# Substitutions in a nanobody against an AsnC family regulator

The target was an AsnC family transcriptional regulator from Cupriavidus.

Target sequence: MPATADPTLRLDFRLTDDDLLGAMEWVLANARRTGLALQQLRFDASARHLVNATLTAADADRLHLFVRRLGNGMDVEILMADFGEDEPAADGRPGVPAAAEPELALHA

Starting nanobody, numbered sequentially along the chain: QLQLQESGPGLVKPSETLSLTCTVSGGSVSSSGYIWGWIRQPPGKGLEWIGHILFGIFTKYNPSLENRVTISVDTSKNQFSLKLSSVTAADTAVYYCARLKFRSRDSVRIDVRGQGTLVTVSS

The predicted pose of the binder on its target:
């Protein structure tokens, strides 16, 4: 079924509470209540409870609202939120070069 | 079109507080989906991320500076600001305000930045 691609959010966050299942339920309930569709979800306890998620929505404002709601949560630390910006082609694949501004590390 | 402009004193004495303001025009500091931050470049060195504010309320700071940095937003003036306390000569740099985008969970890229303002820490 061909369709214009829905706005997409690539989101990395860390669950910071001892009740990991409760925190994840809260995140997913908020996503559902905001009308988001879950495309991919990966959890890695060995990476300090890192969660990588890909979500879509009918419009970008819903994605923004969702991230704002997560940021207000006591049990979630947002690490990255990428709202549908296309990346250059994967390693080894030709593509349009990215803008030349430098990448800045968030660690000292 | 979106423009950012730094303002503040260019000379600060050691042990005092460096204070800069970024005025945003052609856009809103309250816009969803963007992060606003401060970056600096000491003489002869690369760019260093100081910190940023997500959705106008959630701050994150470079761990090496964390206890000396405050970033805040004044939505009524469409501005955001940097305060860096207890400065030393090592804090001499060109300071830029910027709209940032995440590249990964560990890095950002500059989406738009100001022209920069030199701040010299000197007795």
């Amino acid at each position: 079924m061909p369709a214009t691609a829905d706005p997409t959010l690539r989101l990395d966050f860390r669950l910071t509470d001892d009740d990991l299942l409760g925190a994840m339920e809260w995140v997913l309930a908020n996503a559902r209540r905001t009308g988001l569709a879950l495309q991919q979800l990966r959890f890695d306890a060995s990476a300090r409870h890192l969660v990588n998620a890909t979500l879509t929505a009918a419009d970008a404002d819903r994605l923004h609202l969702f991230v704002r709601r997560l940021g207000n949560g006591m049990d979630v630390e947002i690490l990255m939120a990428d709202f549908g910006e296309d990346e250059p082609a994967a390693d080894g694949r030709p593509g349009v070069p990215a803008a030349a501004e430098p990448e800045l590390a968030l660690h000292a | 079109q979106l423009q950012l402009q730094e303002s503040g004193p260019g000379l600060v004495k050691p042990s005092e507080t460096l204070s800069l303001t970024c005025t945003v025009s052609g856009g809103s500091v309250s816009s969803s989906g963007y992060i606003w931050g401060w970056i600096r470049q000491p003489p002869g060195k690369g760019l260093e991320w100081i910190g940023h504010i997500l959705f106008g309320i959630f701050t994150k700071y470079n761990p090496s500076l964390e206890n000396r940095v405050t970033i805040s937003v004044d939505t009524s003036k469409n501005q955001f600001s940097l305060k860096l306390s207890s400065v030393t000569a090592a804090d001499t740099a060109v300071y830029y305000c910027a709209r940032l985008k995440f590249r990964s969970r560990d890095s950002v890229r500059i989406d738009v930045r100001g022209q920069g303002t030199l701040v010299t820490v000197s007795s």

All structures and changes in binding described here were computed, not measured.

## Gly33Ala

As I read the prediction, Gly33Ala in CDR1 was essentially a non-event for binding. Glycine had grazed target His64 and Phe83, whereas alanine grazed only Phe83, and binder Phe55 lost its contact with target Arg68. The added methyl group seemed tolerated, but the starting design remained the reference, the best design so far.

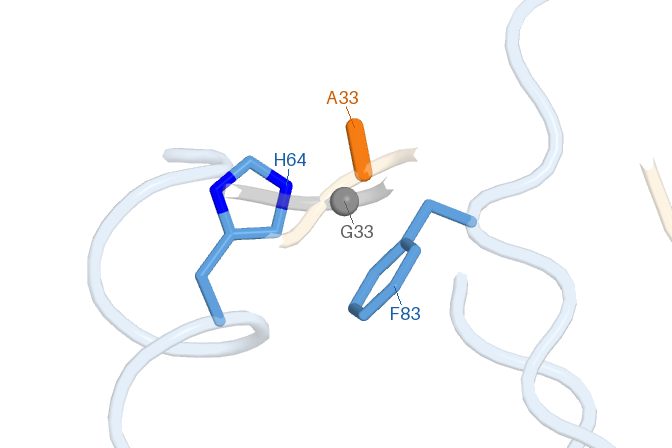
Gly33Ala near target His64 and Phe83, with the old side chain gray, the new one orange and target residues blue. Each close-up shows one of several predicted models, with close polar atoms joined by dashes; some don't hold up in repeat predictions, and the text doesn't count them.

## Arg109Lys

For the Arg109Lys candidate, predicted binding was about the same. Either side chain at this CDR3 position only brushed target Pro102, as might be expected of a peripheral swap that preserved charge. Binder Lys101 gained a hydrogen bond to the backbone of target Glu85 without evident benefit, and the reference stood.

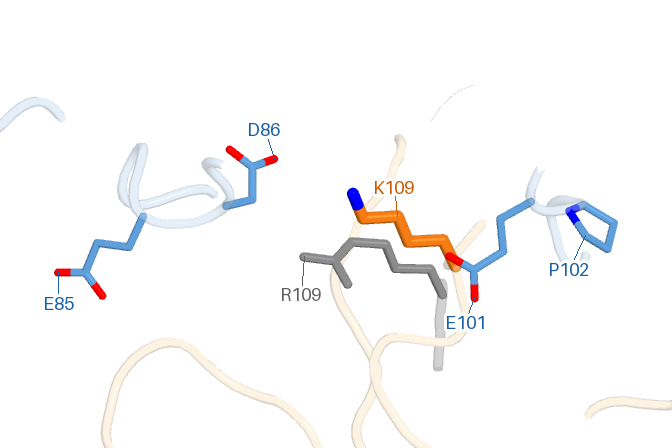
Arg109Lys with target Glu85, Asp86, Glu101 and Pro102.

## Phe102Leu and Ser104Met

With Phe102Leu and Ser104Met in CDR3, the nanobody was predicted to bind far less strongly. Phe102 had rested against target Met80, Ala81 and Leu106, while Ser104 had skimmed Met80. The candidate could not be placed reliably on the target, so the lost aromatic ring and the added bulk at 104 both remained possible causes.

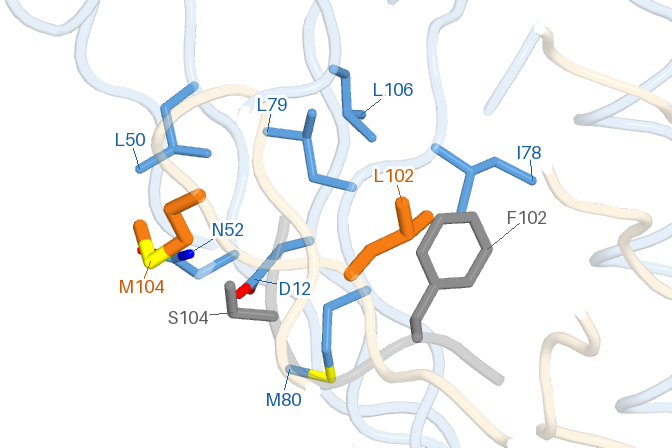
Phe102Leu and Ser104Met among target residues including Leu79, Met80 and Leu106.

## Gly33Asn

Gly33Asn came out as a predicted loss for binding. No dependable bound structure emerged, but a larger, polar side chain may have fitted poorly beside target His64 and Phe83, where alanine had been tolerated.

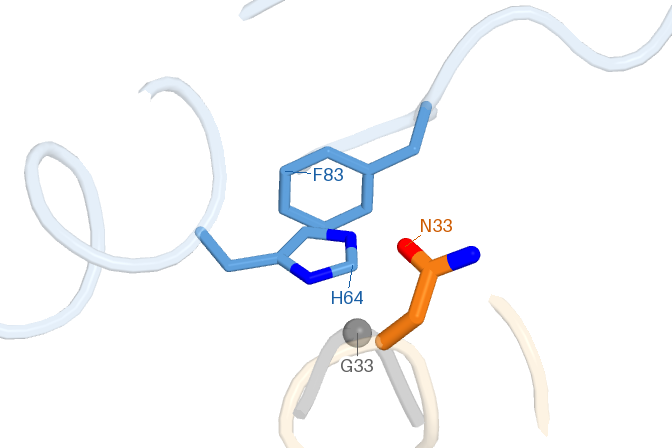
Gly33Asn laid onto the reference pose, beside target His64 and Phe83.

## His52Ile and Arg109Tyr

For the candidate combining His52Ile and Arg109Tyr, computed binding was far worse. In the reference, His52 of CDR2 lay against target Leu106, and Arg109 hardly reached target Pro102. The pair replaced a flat ring with a branched side chain and removed a positive charge, but the resulting complex was too uncertain to show which mattered.

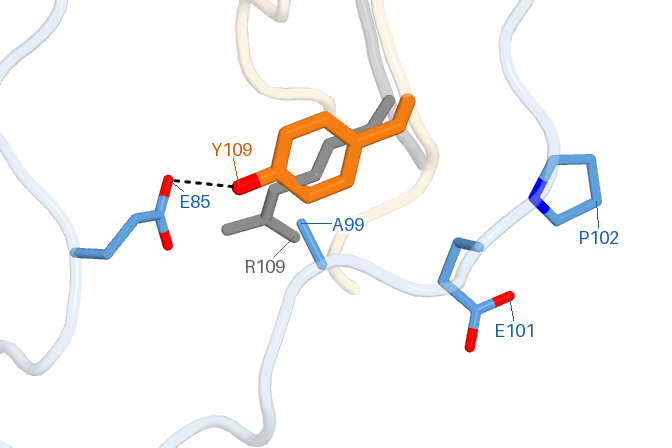
Arg109Tyr with target Glu85, Ala99, Glu101 and Pro102.

## Val108Phe

Given Val108Phe in CDR3, the binder was expected to hold the target less strongly. Valine had made a backbone-to-backbone hydrogen bond with target Leu104 and nestled against target Leu106. Phenylalanine gave no trustworthy pose, perhaps because its ring was too large for a spot where the two main chains ran so close.

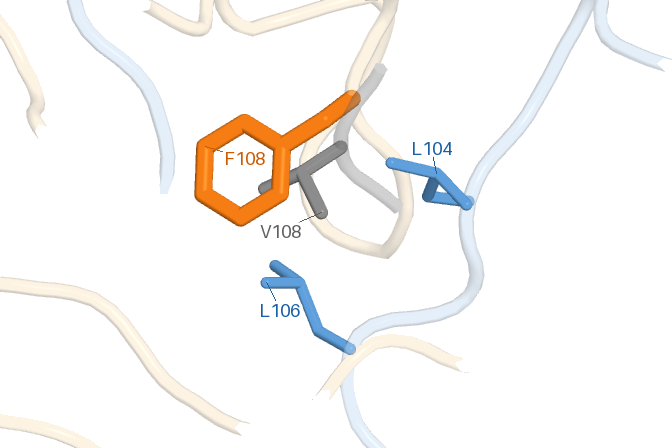
Val108Phe beside target Leu104 and Leu106.

## Phe55Asn and Phe102Trp

Together, Phe55Asn and Phe102Trp amounted to a loss in modelled binding. Phe55 in CDR2 had covered target Val67, Arg68 and Phe83, and Phe102 had met target Met80, Ala81 and Leu106. Small, polar asparagine seemed a poor replacement for a hydrophobic ring, although with two substitutions and an unresolved pose this was only an inference.

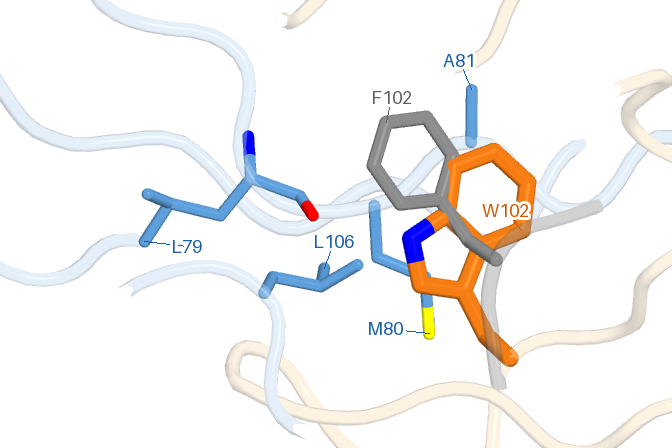
Phe102Trp with target Leu79, Met80, Ala81 and Leu106.

## Ser104Leu

For the Ser104Leu candidate, the interface was predicted to bind worse. Serine had made only glancing contact with target Met80, and leucine's placement was uncertain. Together with the earlier methionine candidate, this suggested that a large hydrophobic side chain did not suit this part of CDR3.

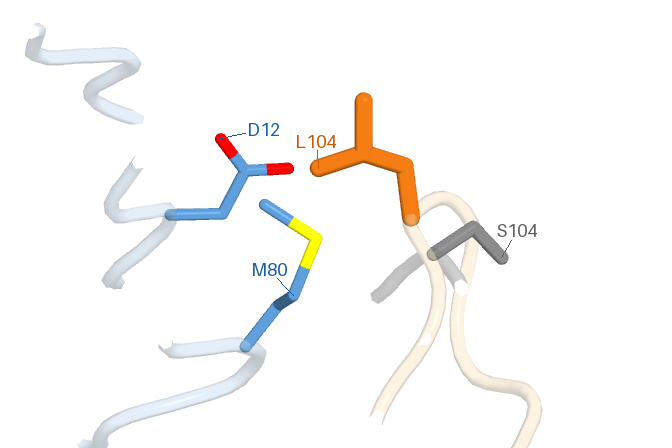
Ser104Leu laid onto the reference pose, near target Asp12 and Met80.

## Ser32Gly and Phe102Trp

Carrying Ser32Gly and Phe102Trp, the nanobody was predicted to bind more strongly, and this candidate became the reference. In CDR1, glycine gave up most of serine's contact with target His64. Tryptophan lost phenylalanine's contact with target Leu106, but kept Met80 and Ala81 and added a hydrogen bond to the backbone of Leu79. Binder Phe58 also settled against target Arg68.

Tryptophan offers both a broad ring and a hydrogen-bond donor, which may have helped, though neither substitution was tested alone. Its presence here also pointed to Phe55Asn as the likelier problem in the earlier pair.

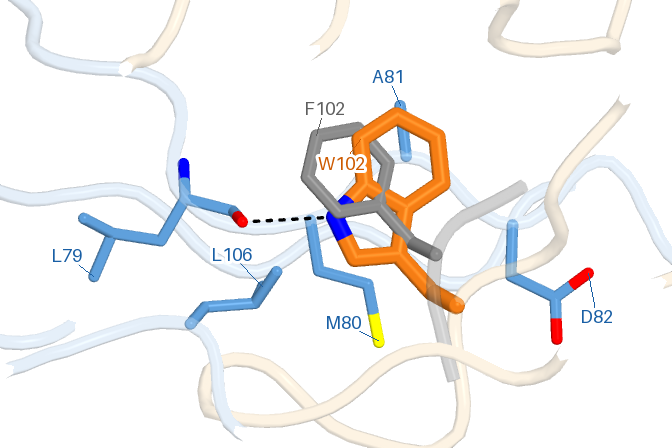
Phe102Trp among target Leu79, Met80, Ala81, Asp82 and Leu106.

## Phe58Ile

The way I saw it, Phe58Ile in CDR2 was a predicted gain for binding, and it was carried forward. Phenylalanine had leaned on Arg68 and Gly71 of a target helix. Isoleucine kept Gly71 and reached Val67 on that helix and Ile78 on a strand. Its compact, branched shape probably matched these aliphatic residues better than a flat ring did.

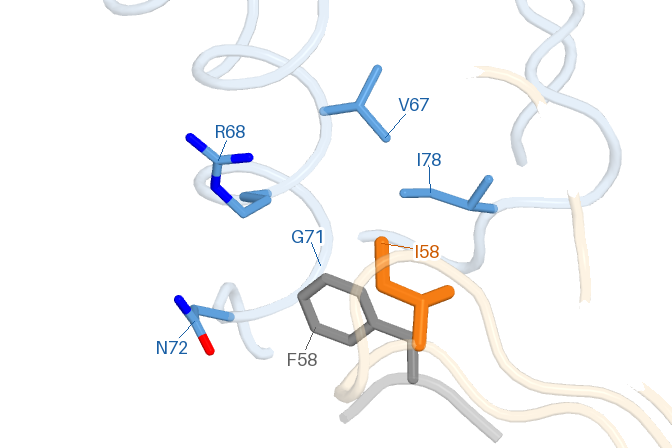
Phe58Ile with target Val67, Arg68, Gly71, Asn72 and Ile78.

## Ile58Met and Arg99Val

For the Ile58Met and Arg99Val candidate, modelled binding was far worse. Methionine retained target Gly71 and Ile78 but lost Val67. Position 99 in CDR3 had no persistent target contact with either side chain, yet that loop's contacts shifted. Binder Trp102 moved its hydrogen bond from the backbone of target Leu79 to that of Ala81, and binder Arg105 left target Leu50. Arg99 may have supported the loop's shape, but the two effects could not be separated.

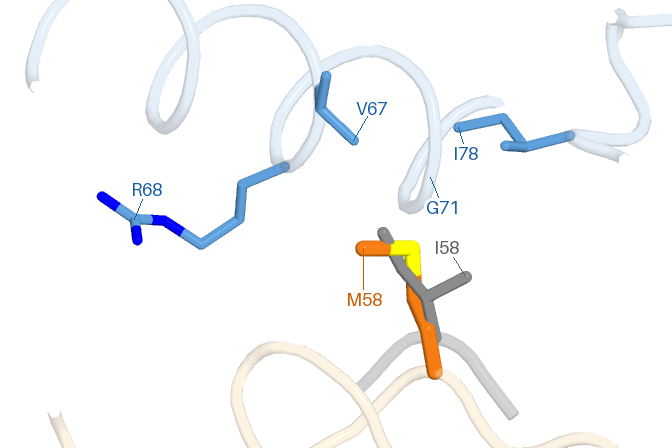
Ile58Met with target Val67, Arg68, Gly71 and Ile78.

## Phe55Tyr and Ile110Pro

With Phe55Tyr and Ile110Pro, the binder was expected to bind less strongly. Tyrosine formed a hydrogen bond to target His64 but lost target Phe83, while proline in CDR3 kept target Glu101 and Leu104 but lost Pro102. Binder Ile58 also parted from target Val67. New contacts, including those of binder Arg109 with target Ala98 and Glu101, apparently did not repay the lost hydrophobic packing.

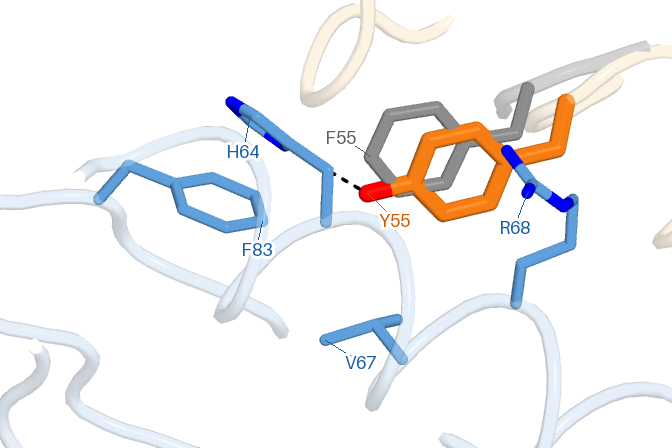
Phe55Tyr with target His64, Val67, Arg68 and Phe83.

## Gly33Val

Gly33Val was a large loss for predicted binding. Where glycine had grazed target His64 and Phe83, valine lightly touched Phe83, Glu85 and Asp86. Binder Trp102 gained packing but again switched its hydrogen bond from target Leu79 to Ala81. These contacts did not explain so large a drop, although the alanine, asparagine and valine results together suggested room for only a very small residue.

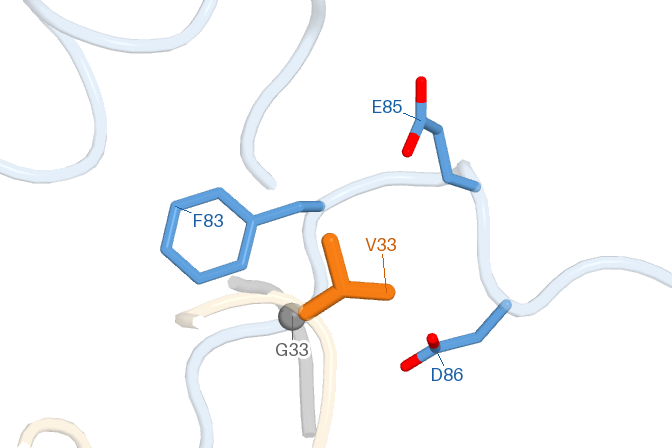
Gly33Val near target Phe83, Glu85 and Asp86.

## Trp102Ile and Asp111Lys

For the candidate with Trp102Ile and Asp111Lys in CDR3, computed binding was worse. Isoleucine contacted target Met80 and Asp82 but lost Ala81 and the hydrogen bond to Leu79. Lysine formed a salt bridge with target Glu101, where aspartate had lacked a steady partner, while binder Ser107 let go of target Glu103. The new charge pair seemed insufficient to offset these losses.

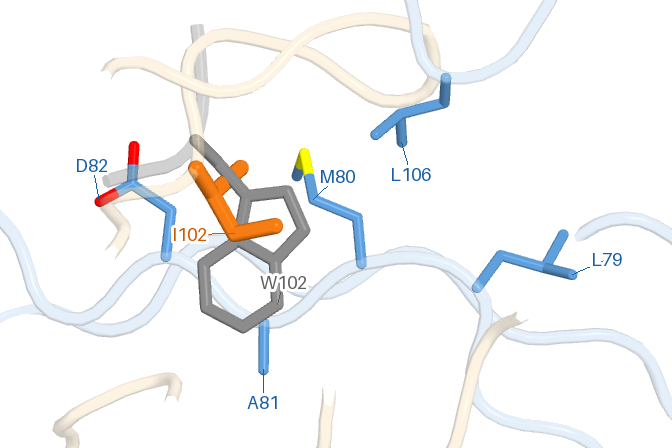
Trp102Ile with target Leu79, Met80, Ala81, Asp82 and Leu106.

## Lys60Gly and Asp106Phe

Once given Lys60Gly and Asp106Phe, the nanobody was predicted to bind more strongly, and both entered the reference. Glycine in CDR2 dropped lysine's faint contacts with target Glu77, Leu79 and Leu106. Phenylalanine in CDR3 preserved aspartate's main-chain hydrogen bond with target Leu106 and its packing against His107.

Elsewhere, salt bridges appeared from binder Lys101 to target Asp86 and from binder Arg103 to target Glu103, although binder His52 lost target Leu106. Removing a negative charge near an acidic stretch of the target, or offering histidine an aromatic partner, may have helped, but neither substitution could be credited alone.

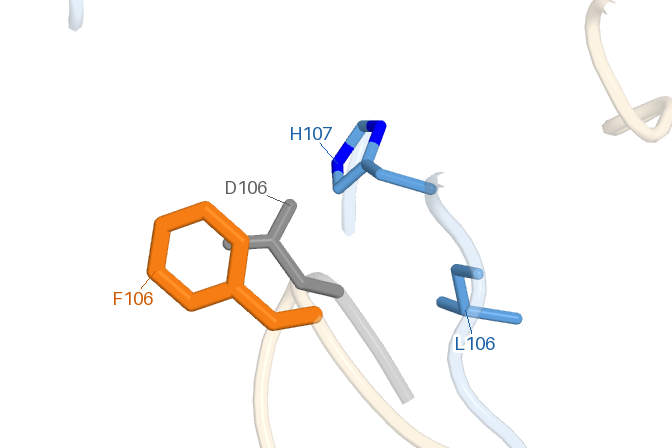
Asp106Phe beside target Leu106 and His107.

## Phe106Thr

On my reading, Phe106Thr was a predicted loss for binding, so phenylalanine stayed. Threonine maintained the main-chain hydrogen bond with target Leu106 but no longer lay against target His107, which binder Pro63 now contacted. This single substitution suggested that the ring contributed something the backbone bond alone could not supply.

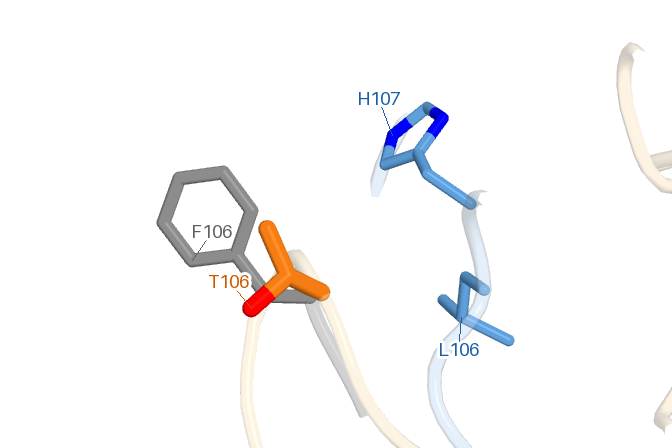
Phe106Thr beside target Leu106 and His107.

## The final reference

The best design overall carried Ser32Gly, Phe58Ile, Lys60Gly, Phe102Trp and Asp106Phe. It was predicted to bind far better than the starting nanobody, with a confidently modelled interface.

Final sequence: QLQLQESGPGLVKPSETLSLTCTVSGGSVSSGGYIWGWIRQPPGKGLEWIGHILFGIITGYNPSLENRVTISVDTSKNQFSLKLSSVTAADTAVYYCARLKWRSRFSVRIDVRGQGTLVTVSS

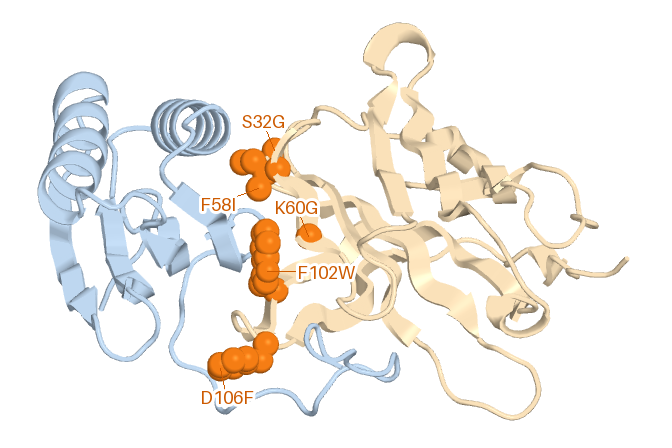
The whole final complex, with the target pale blue, the binder pale orange and the side chains that differ from the start as orange spheres.

## What this target wanted from a binder

In CDR2, the predictions favored hydrophobic side chains of the appropriate shape: phenylalanine at 55 against target His64, Val67, Arg68 and Phe83, and isoleucine at 58 against target Val67, Gly71 and Ile78. In CDR3, they favored aromatic rings, with tryptophan at 102 over the target strand from Met80 to Asp82 and phenylalanine at 106 beside target His107.

Binder residues 106 and 108 paired their backbones with target Leu106 and Leu104, while binder Ile110 and framework residues Ile39, Leu47 and Trp49 supplied hydrophobic packing along the same target loop. Positive charges completed the modelled interface, as binder Lys101, Arg103 and Arg105 met target Asp86, Glu103 and Asp12, respectively, though none of the three was varied.

The predictions argued against anything larger than alanine at binder position 33, bulky hydrophobic residues at 104, phenylalanine at 108 and threonine at 106. Paired substitutions also advised caution in replacing binder His52, Phe55, Arg99 or Ile110, or removing the ring at 102. Overall, they favored preserving close packing over trading it for an extra hydrogen bond or salt bridge.